The target is a response regulator transcription factor from Pseudonocardia, possibly just one domain of it.

Target sequence: MIRVLLVDDHAAVRTGLAALLDAIDDLTIVGTCADGAEVPDAAARLQPHVILMDISMPSVGGIEATAQVLTVLPSVRVVMLTSAVAGRAVHESRAAGAVGYVLKHGSCEEIVEAVRTVAGGGTAWCPKAVEALRHAEPRTA

Starting minibinder: MDLEEILKEVEEDPEFQYFVKFAADVVIYLLREAREAAESASDEEKEKILKKLRRKLKRVRSIYADVFLMFIEELLQ

Co-folded model of the target and the binder:
């Protein structure tokens, strides 16, 4: 049973995704967070195997939350779950310690397989994220 | 805001559109999972697979109603 923490700032999407993913046999949603600021404390309390982490959130974004949560629960596997692939976001996610990057608009199967892969010790970068990692990180202006 | 404007805002909301697509994908995933389990199953095992699938689909049905209402009710406030 893979213990999953779902982090998404949209209440309806967060509620719906959590309940739908919990219907999958080998997954259980142990909790949800509405913002990255909640994640380190929730992870320490709930001890998830995998975090599905939205990137854009009001107070603390998912990339910053990934770096923070890994200081308090280094064993946790973080998969970014995002609306779009941006090369800078992909590079920064990996640098923060994420082990996967998948699109929300992808298939449910893609999300479920990413969770299973990273829980088993692998990585789960969608094809567009793999392509972004092959190129140098965009220079800041 | 009158009802026409509320319904248009929900219909055009990217988070709503994402949820609709994701929910449909979950149903397809559950059907495929059950079909794959059934490929080598006995008649008794197939009955258990169908019972499990029925329970999962009932849960998905309940989730849809709740989430659709959340999108609409945010705008009725």
């Amino acid at each position: 049973m893979i213990r999953v923490l779902l982090v998404d700032d949209h209440a309806a999407v967060r509620t719906g995704l959590a309940a739908l993913l919990d219907a999958i046999d080998d997954l259980t949603i142990v909790g949800t967070c509405a913002d990255g600021a909640e994640v380190p404390d929730a992870a320490a309390r709930l001890q998830p195997h995998v975090i599905l982490m939205d990137i854009s959130m009001p107070s603390v974004g998912g990339i910053e939350a990934t770096a923070q949560v890994l200081t308090v629960l280094p064993s946790v596997r973080v998969v970014m779950l995002t609306s779009a692939v941006a090369g800078r976001a992909v590079h920064e996610s990996r640098a923060a310690g994420a082990v996967g990057y998948v699109l929300k608009h992808g298939s449910c199967e893609e999300i479920v397989e990413a969770v299973r892969t990273v829980a088993g010790g692998g990585t789960a970068w969608c094809p567009k994220a793999v392509e972004a990692l092959r190129h140098a990180e965009p220079r800041t202006a | 805001m009158d009802l026409e404007e509320i319904l248009k805002e929900v219909e055009e909301d990217p988070e709503f559109q994402y949820f609709v697509k994701f929910a449909a994908d979950v149903v397809i995933y559950l059907l495929r999972e059950a079909r794959e389990a059934a490929e080598s199953a006995s008649d008794e095992e197939k009955e258990k697979i169908l019972k499990k699938l029925r329970r999962k689909l009932k849960r998905v049905r309940s989730i849809y109603a709740d989430v659709f209402l959340m999108f609409i009710e945010e705008l009725l406030q």

Every statement about binding rests on a predicted score for the interface, and the structures too are computed rather than measured.

## Variant 1

With K21L and A23H, both in the binder's second helix, the variant scores below the starting design, our first baseline. K21 originally donates a hydrogen bond to the backbone of target H105, which leucine cannot do. The small A23 grazes target L20, where histidine may be too bulky or polar. The variant has no reliable pose, so both explanations are inferences.

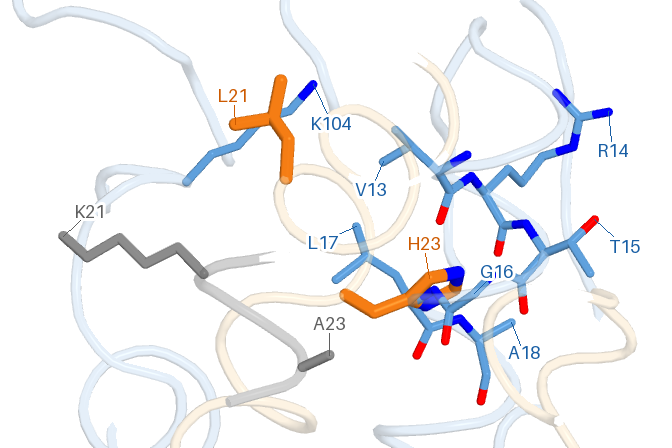
K21L and A23H are laid onto the earlier pose near target V13, G16, L17 and K104, with old side chains gray, new ones orange and target residues blue. Throughout, dashed lines are the polar contacts of just the one model drawn; the description keeps to bonds found in a majority of the models.

## Variant 2

K21R and V67S leave the score about level with the baseline. Arginine gives up the hydrogen bond and only brushes target H105. In the third helix, serine trades valine's packing on target A12 for faint contact with A12 and G16. Neither original contact appears essential, but the changes are not kept.

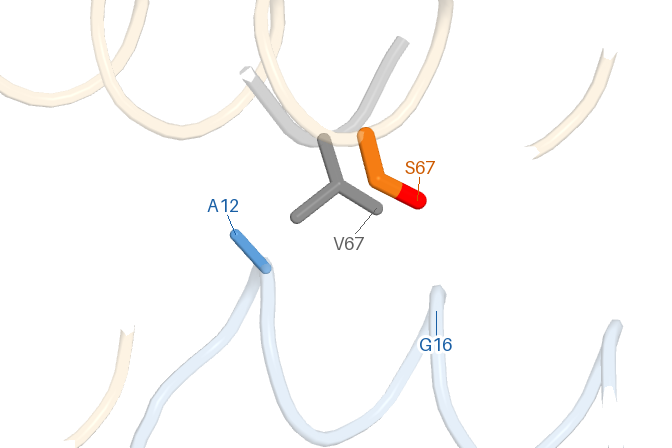
V67S is shown beside target A12 and G16.

## Variant 3

Together, E15R and A23N are predicted to diminish binding. Binder E15 lies against target H10 and V13 in the baseline, but the variant cannot be placed with confidence. Both variants that put a larger, polar residue at binder position 23 lose ground, hinting that alanine suits the spot near target L20, though neither isolates that change.

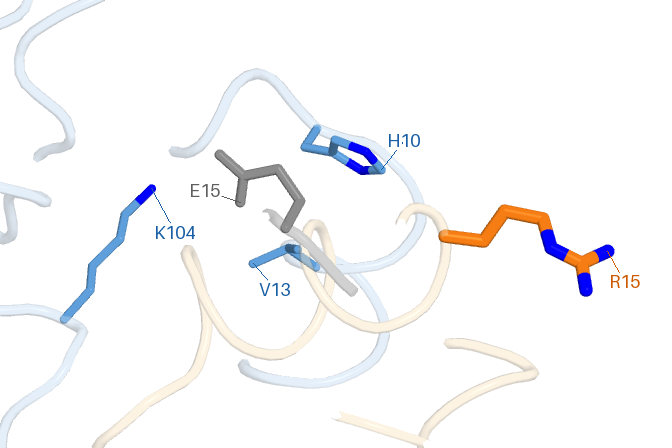
E15R is overlaid on the earlier pose near target H10, V13 and K104.

## Variant 4

The combination of Y29N, K52L and R59H scores below the baseline. Binder Y29 rests on target I24, C108 and E109 and hydrogen-bonds to R116, a reach that asparagine lacks. Binder K52 and R59 form salt bridges with target D25 and D22, respectively, and their replacements give up a dependable positive charge. With no trustworthy pose, any of these losses could be responsible.

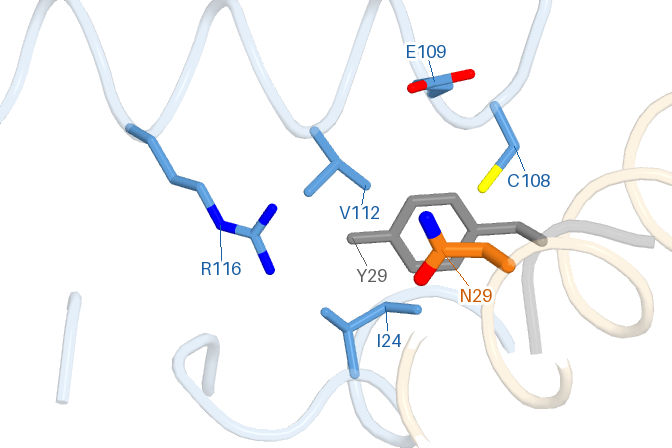
Y29N is shown with target I24, C108, E109, V112 and R116.

## Variant 5

V26A, R59K and I63V are jointly predicted to boost binding. Binder position 26 shifts its contact from target C108 to L20. K59 keeps the salt bridge to target D22 without arginine's packing, and V63 holds target A19 while releasing L20.

Elsewhere, binder K56 gains packing and a backbone hydrogen bond at target A23, while contacts with target V13, T15 and L21 loosen. Three smaller side chains may let the helices settle differently, but no single change can take the credit. This variant becomes the baseline.

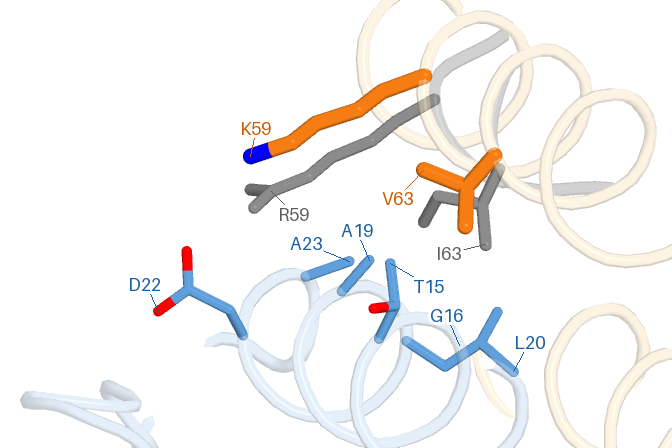
I63V and R59K are shown near target A19, L20, D22 and A23.

## Variant 6

Adding E15K and I28E gives a variant that scores above the baseline. Binder K15 leans on target H10 as the glutamate did, and position 28 has no lasting target contact before or after. Binder F22, V63 and M70 pick up target L21, G16 and T15, respectively, while binder D25, A26 and V67 each lose a contact. This reshuffling does not clearly explain the gain. Both changes carry forward.

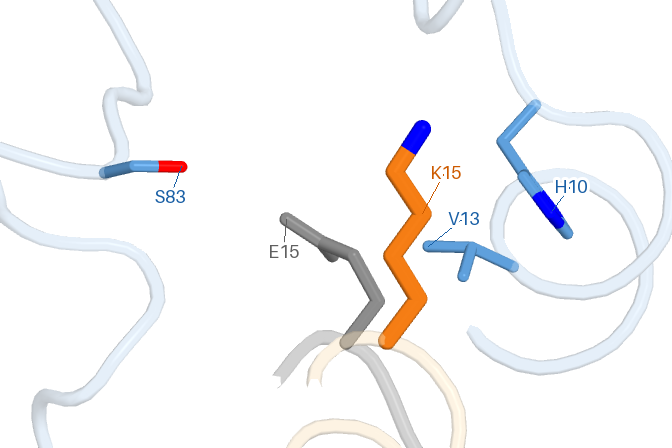
E15K is shown with target H10, V13 and S83.

## Variant 7

F22W with V63A scores far below the baseline. Binder F22 sits in a hydrophobic patch formed by target L17, L20, L21, C108 and I111. Tryptophan keeps L17 and I111 but leaves the other three, turning toward V13 and K104 and hydrogen-bonding to the K104 backbone. Neighboring binder Y18 loses target V13 and L17, and A63 only skims the G16 and A19 that valine covered.

The larger ring probably fits poorly while alanine leaves a gap, although the two effects cannot be separated. A new hydrogen bond need not repay lost packing.

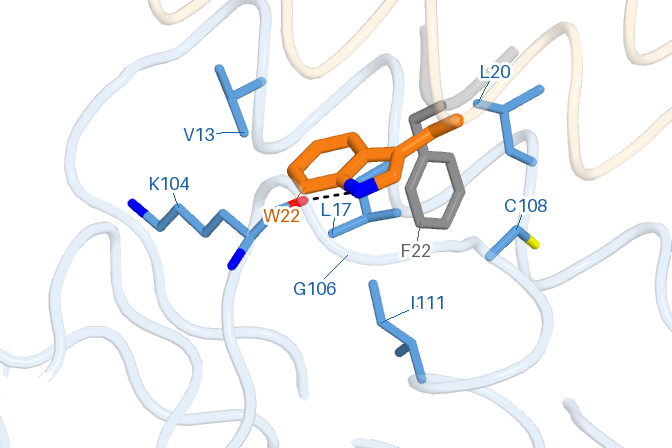
F22W is shown among target V13, L17, L20, K104, C108 and I111.

## Variant 8

On its own, L30F is predicted to boost binding greatly. Leucine in this second-helix position hardly reaches target A23 and I24, whereas phenylalanine packs against both. The broad ring plausibly covers nonpolar surface that was underused. Binder K59 also gains contact with target A19, and binder E33 loses its packing and backbone hydrogen bond at target D25. Here the gain belongs to one change, and F30 joins the baseline.

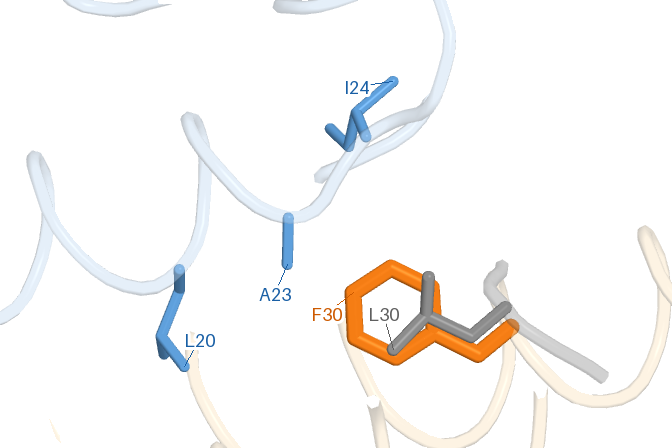
L30F is shown against target L20, A23 and I24.

## Variant 9

The single change E47K scores far below the baseline. Binder E47, in the third helix, has no persistent contact with the target, and the variant yields no dependable pose. The contacts offer no explanation for the drop.

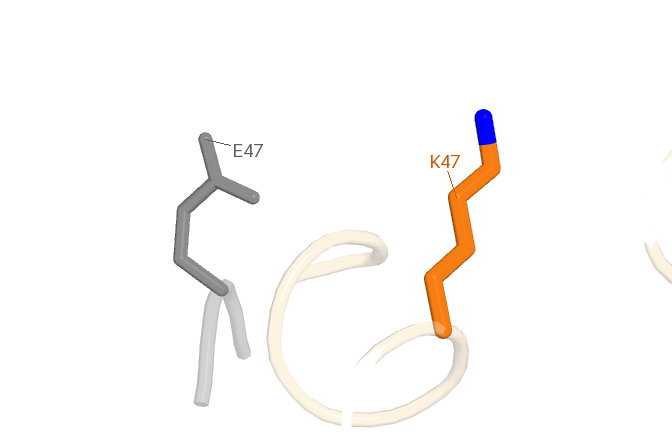
E47K is laid onto the earlier pose, with no target residue close enough to draw.

## Variant 10

K21Y, E28R and L50Y together are predicted to diminish binding sharply. Tyrosine loses binder K21's hydrogen bond to target H105, while positions 28 and 50 stay clear of the target throughout. Variant 2 gave up the same bond at no evident cost, so that loss alone is an unconvincing cause. The size of the drop remains unexplained.

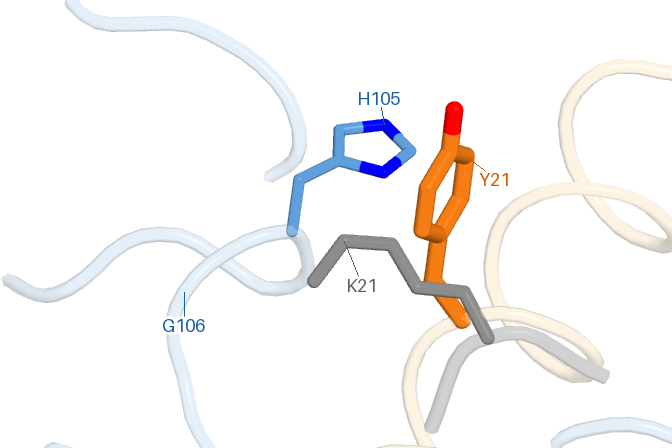
K21Y is shown near target H105 and G106.

## Variant 11

With D25N and V67M, the binder scores far below the baseline. Binder D25 sits against target S107 and C108, at the start of a helix, and asparagine retains only S107. Aspartate often suits the partial positive charge at a helix's beginning, so neutralizing it may be costly. Methionine turns light contact with target A12 and G16 into packing on A12, V13 and G16, but it may crowd that surface. Either change could be the cause.

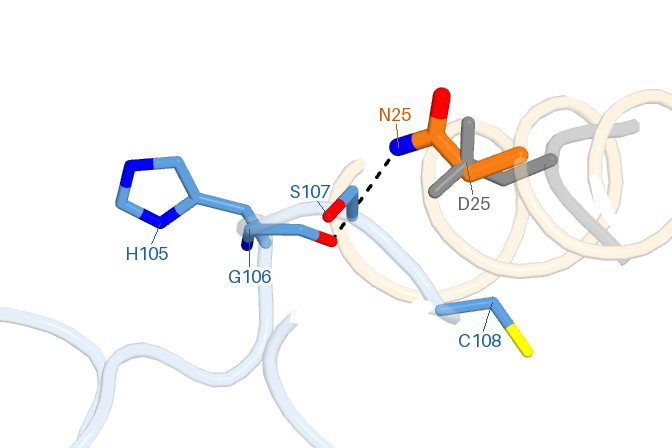
D25N is shown with target H105, G106, S107 and C108.

## Variant 12

R35E and E39A make little difference to the score. Both positions lie in the binder's second helix and engage no target residue before or after, which fits the flat result. The baseline stays.

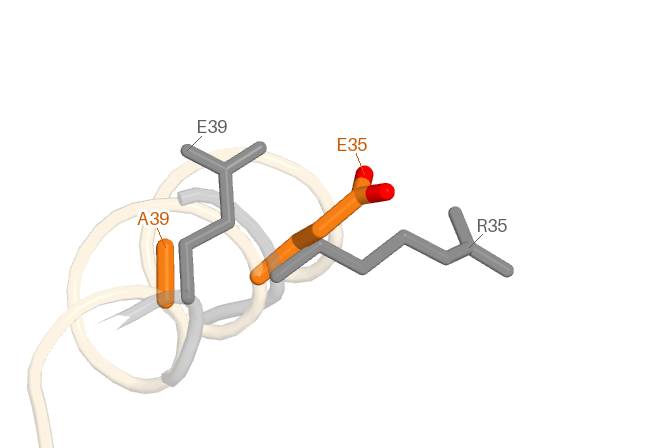
R35E and E39A are shown, with no target residue within drawing range.

## Variant 13

The variant carrying V20A and F68K scores above the baseline. Neither binder position makes steady contact with the target in either form, yet their neighbors gain packing: binder F19 on target L17, V67 on A12 and F71 on V13. The benefit may be indirect, through a small adjustment in how the second and third helices sit. Both changes enter the baseline.

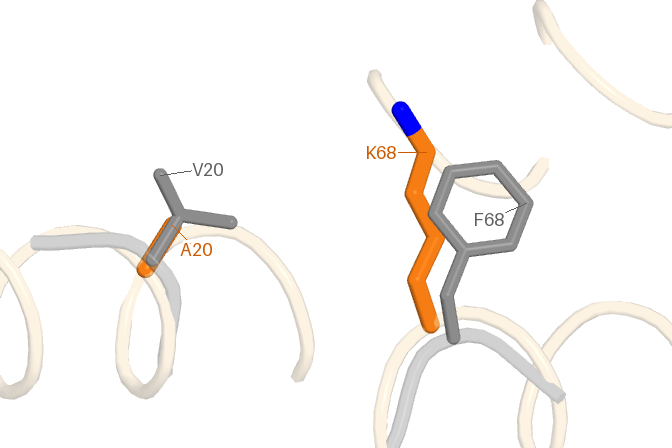
V20A and F68K are shown, with no target residue near enough to include.

## Variant 14

E47K, tried again on the updated baseline, leaves the score essentially unchanged and is not adopted. Neither glutamate nor lysine engages the target. The contrast with variant 9 suggests that the earlier drop reflects the surrounding sequence or an unstable prediction, rather than a general need for glutamate here.

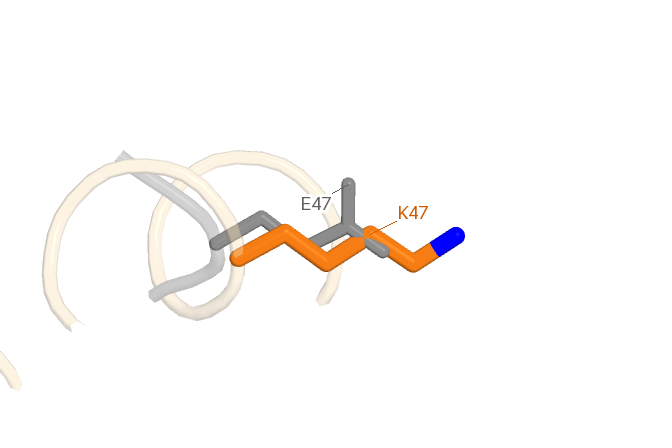
E47K is shown, with no target residue close enough to appear.

## Variant 15

R35E, K51A and K58R score on a par with the baseline. All three binder positions remain off the interface. Binder Y18 picks up a contact with target H105, to no apparent benefit, and the changes are dropped.

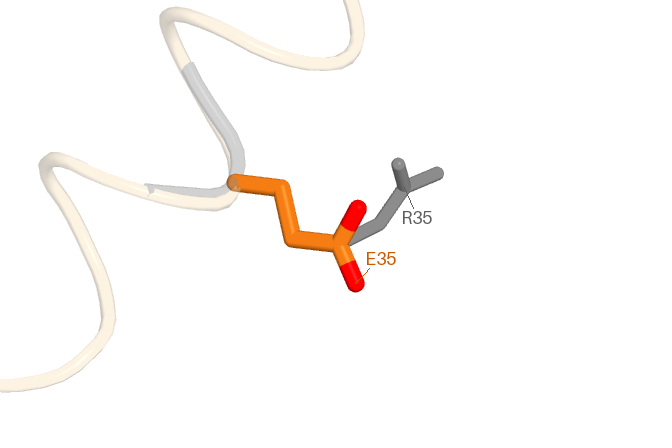
R35E is shown, with no target residue near enough to draw.

## Variant 16

Predicted binding holds roughly steady with E33K and L75V. Binder E33 lies near the like-charged target D25, and lysine removes that pairing but forms no stable salt bridge. Position 75 stays away from the target, and binder K59 loses a backbone hydrogen bond to target A19. Relieving an apparent repulsion brings no net gain here, so the baseline stands.

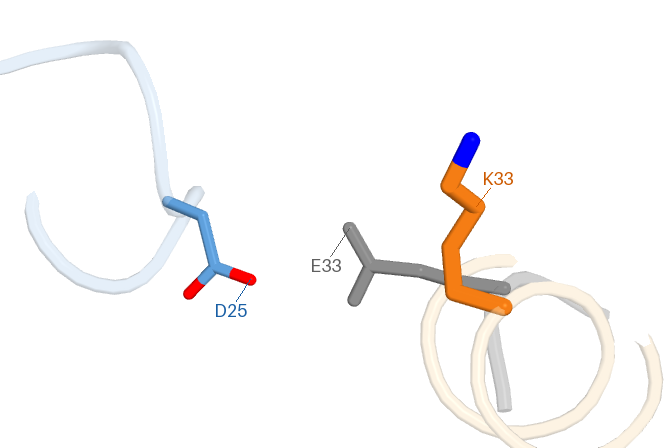
E33K is shown near target D25.

## Variant 17

L31T, K51A and A65E score about the same as the baseline. None of these binder positions has a steady target contact with either side chain, consistent with their tolerance of change. They are not retained.

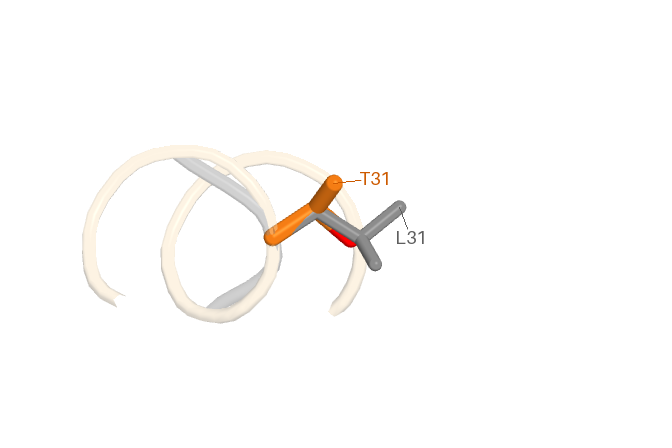
L31T is shown, with no target residue in drawing range.

## What this target wants

The best design is variant 13, which carries E15K, V20A, V26A, I28E, L30F, R59K, I63V and F68K. It scores far above the start and has a confidently predicted interface.

Final sequence: MDLEEILKEVEEDPKFQYFAKFAADAVEYFLREAREAAESASDEEKEKILKKLRRKLKKVRSVYADVKLMFIEELLQ

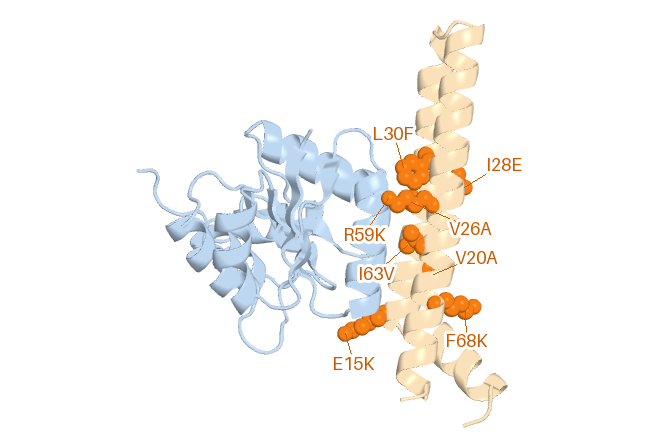
The final complex shows the target in pale blue, the binder in pale orange and side chains that differ from the start as orange spheres.

The predictions favor a hydrophobic face spread over two binder helices. In the second helix, Y18, F19 and F22 cover the patch around target L17, with phenylalanine at 22 reaching L20, L21, C108 and I111. Phenylalanine at 30, against target A23 and I24, is the best-supported single improvement. In the third helix, compact valines at 60, 63 and 67 follow the target helix from L20 back to A12, and M70 and F71 cover its beginning.

At the rim, the favored design keeps binder D25 by target S107 and C108, Y29 hydrogen-bonded to target R116, R32 paired with target E109, and K52 and K56 paired with target D25.

The predictions argue against tryptophan at 22 with alanine at 63, asparagine at 25 with methionine at 67, larger polar residues at 23, and removing Y29 along with the positive charges at 52 and 59. These warnings all come from combined changes, so they apply less certainly to any one residue.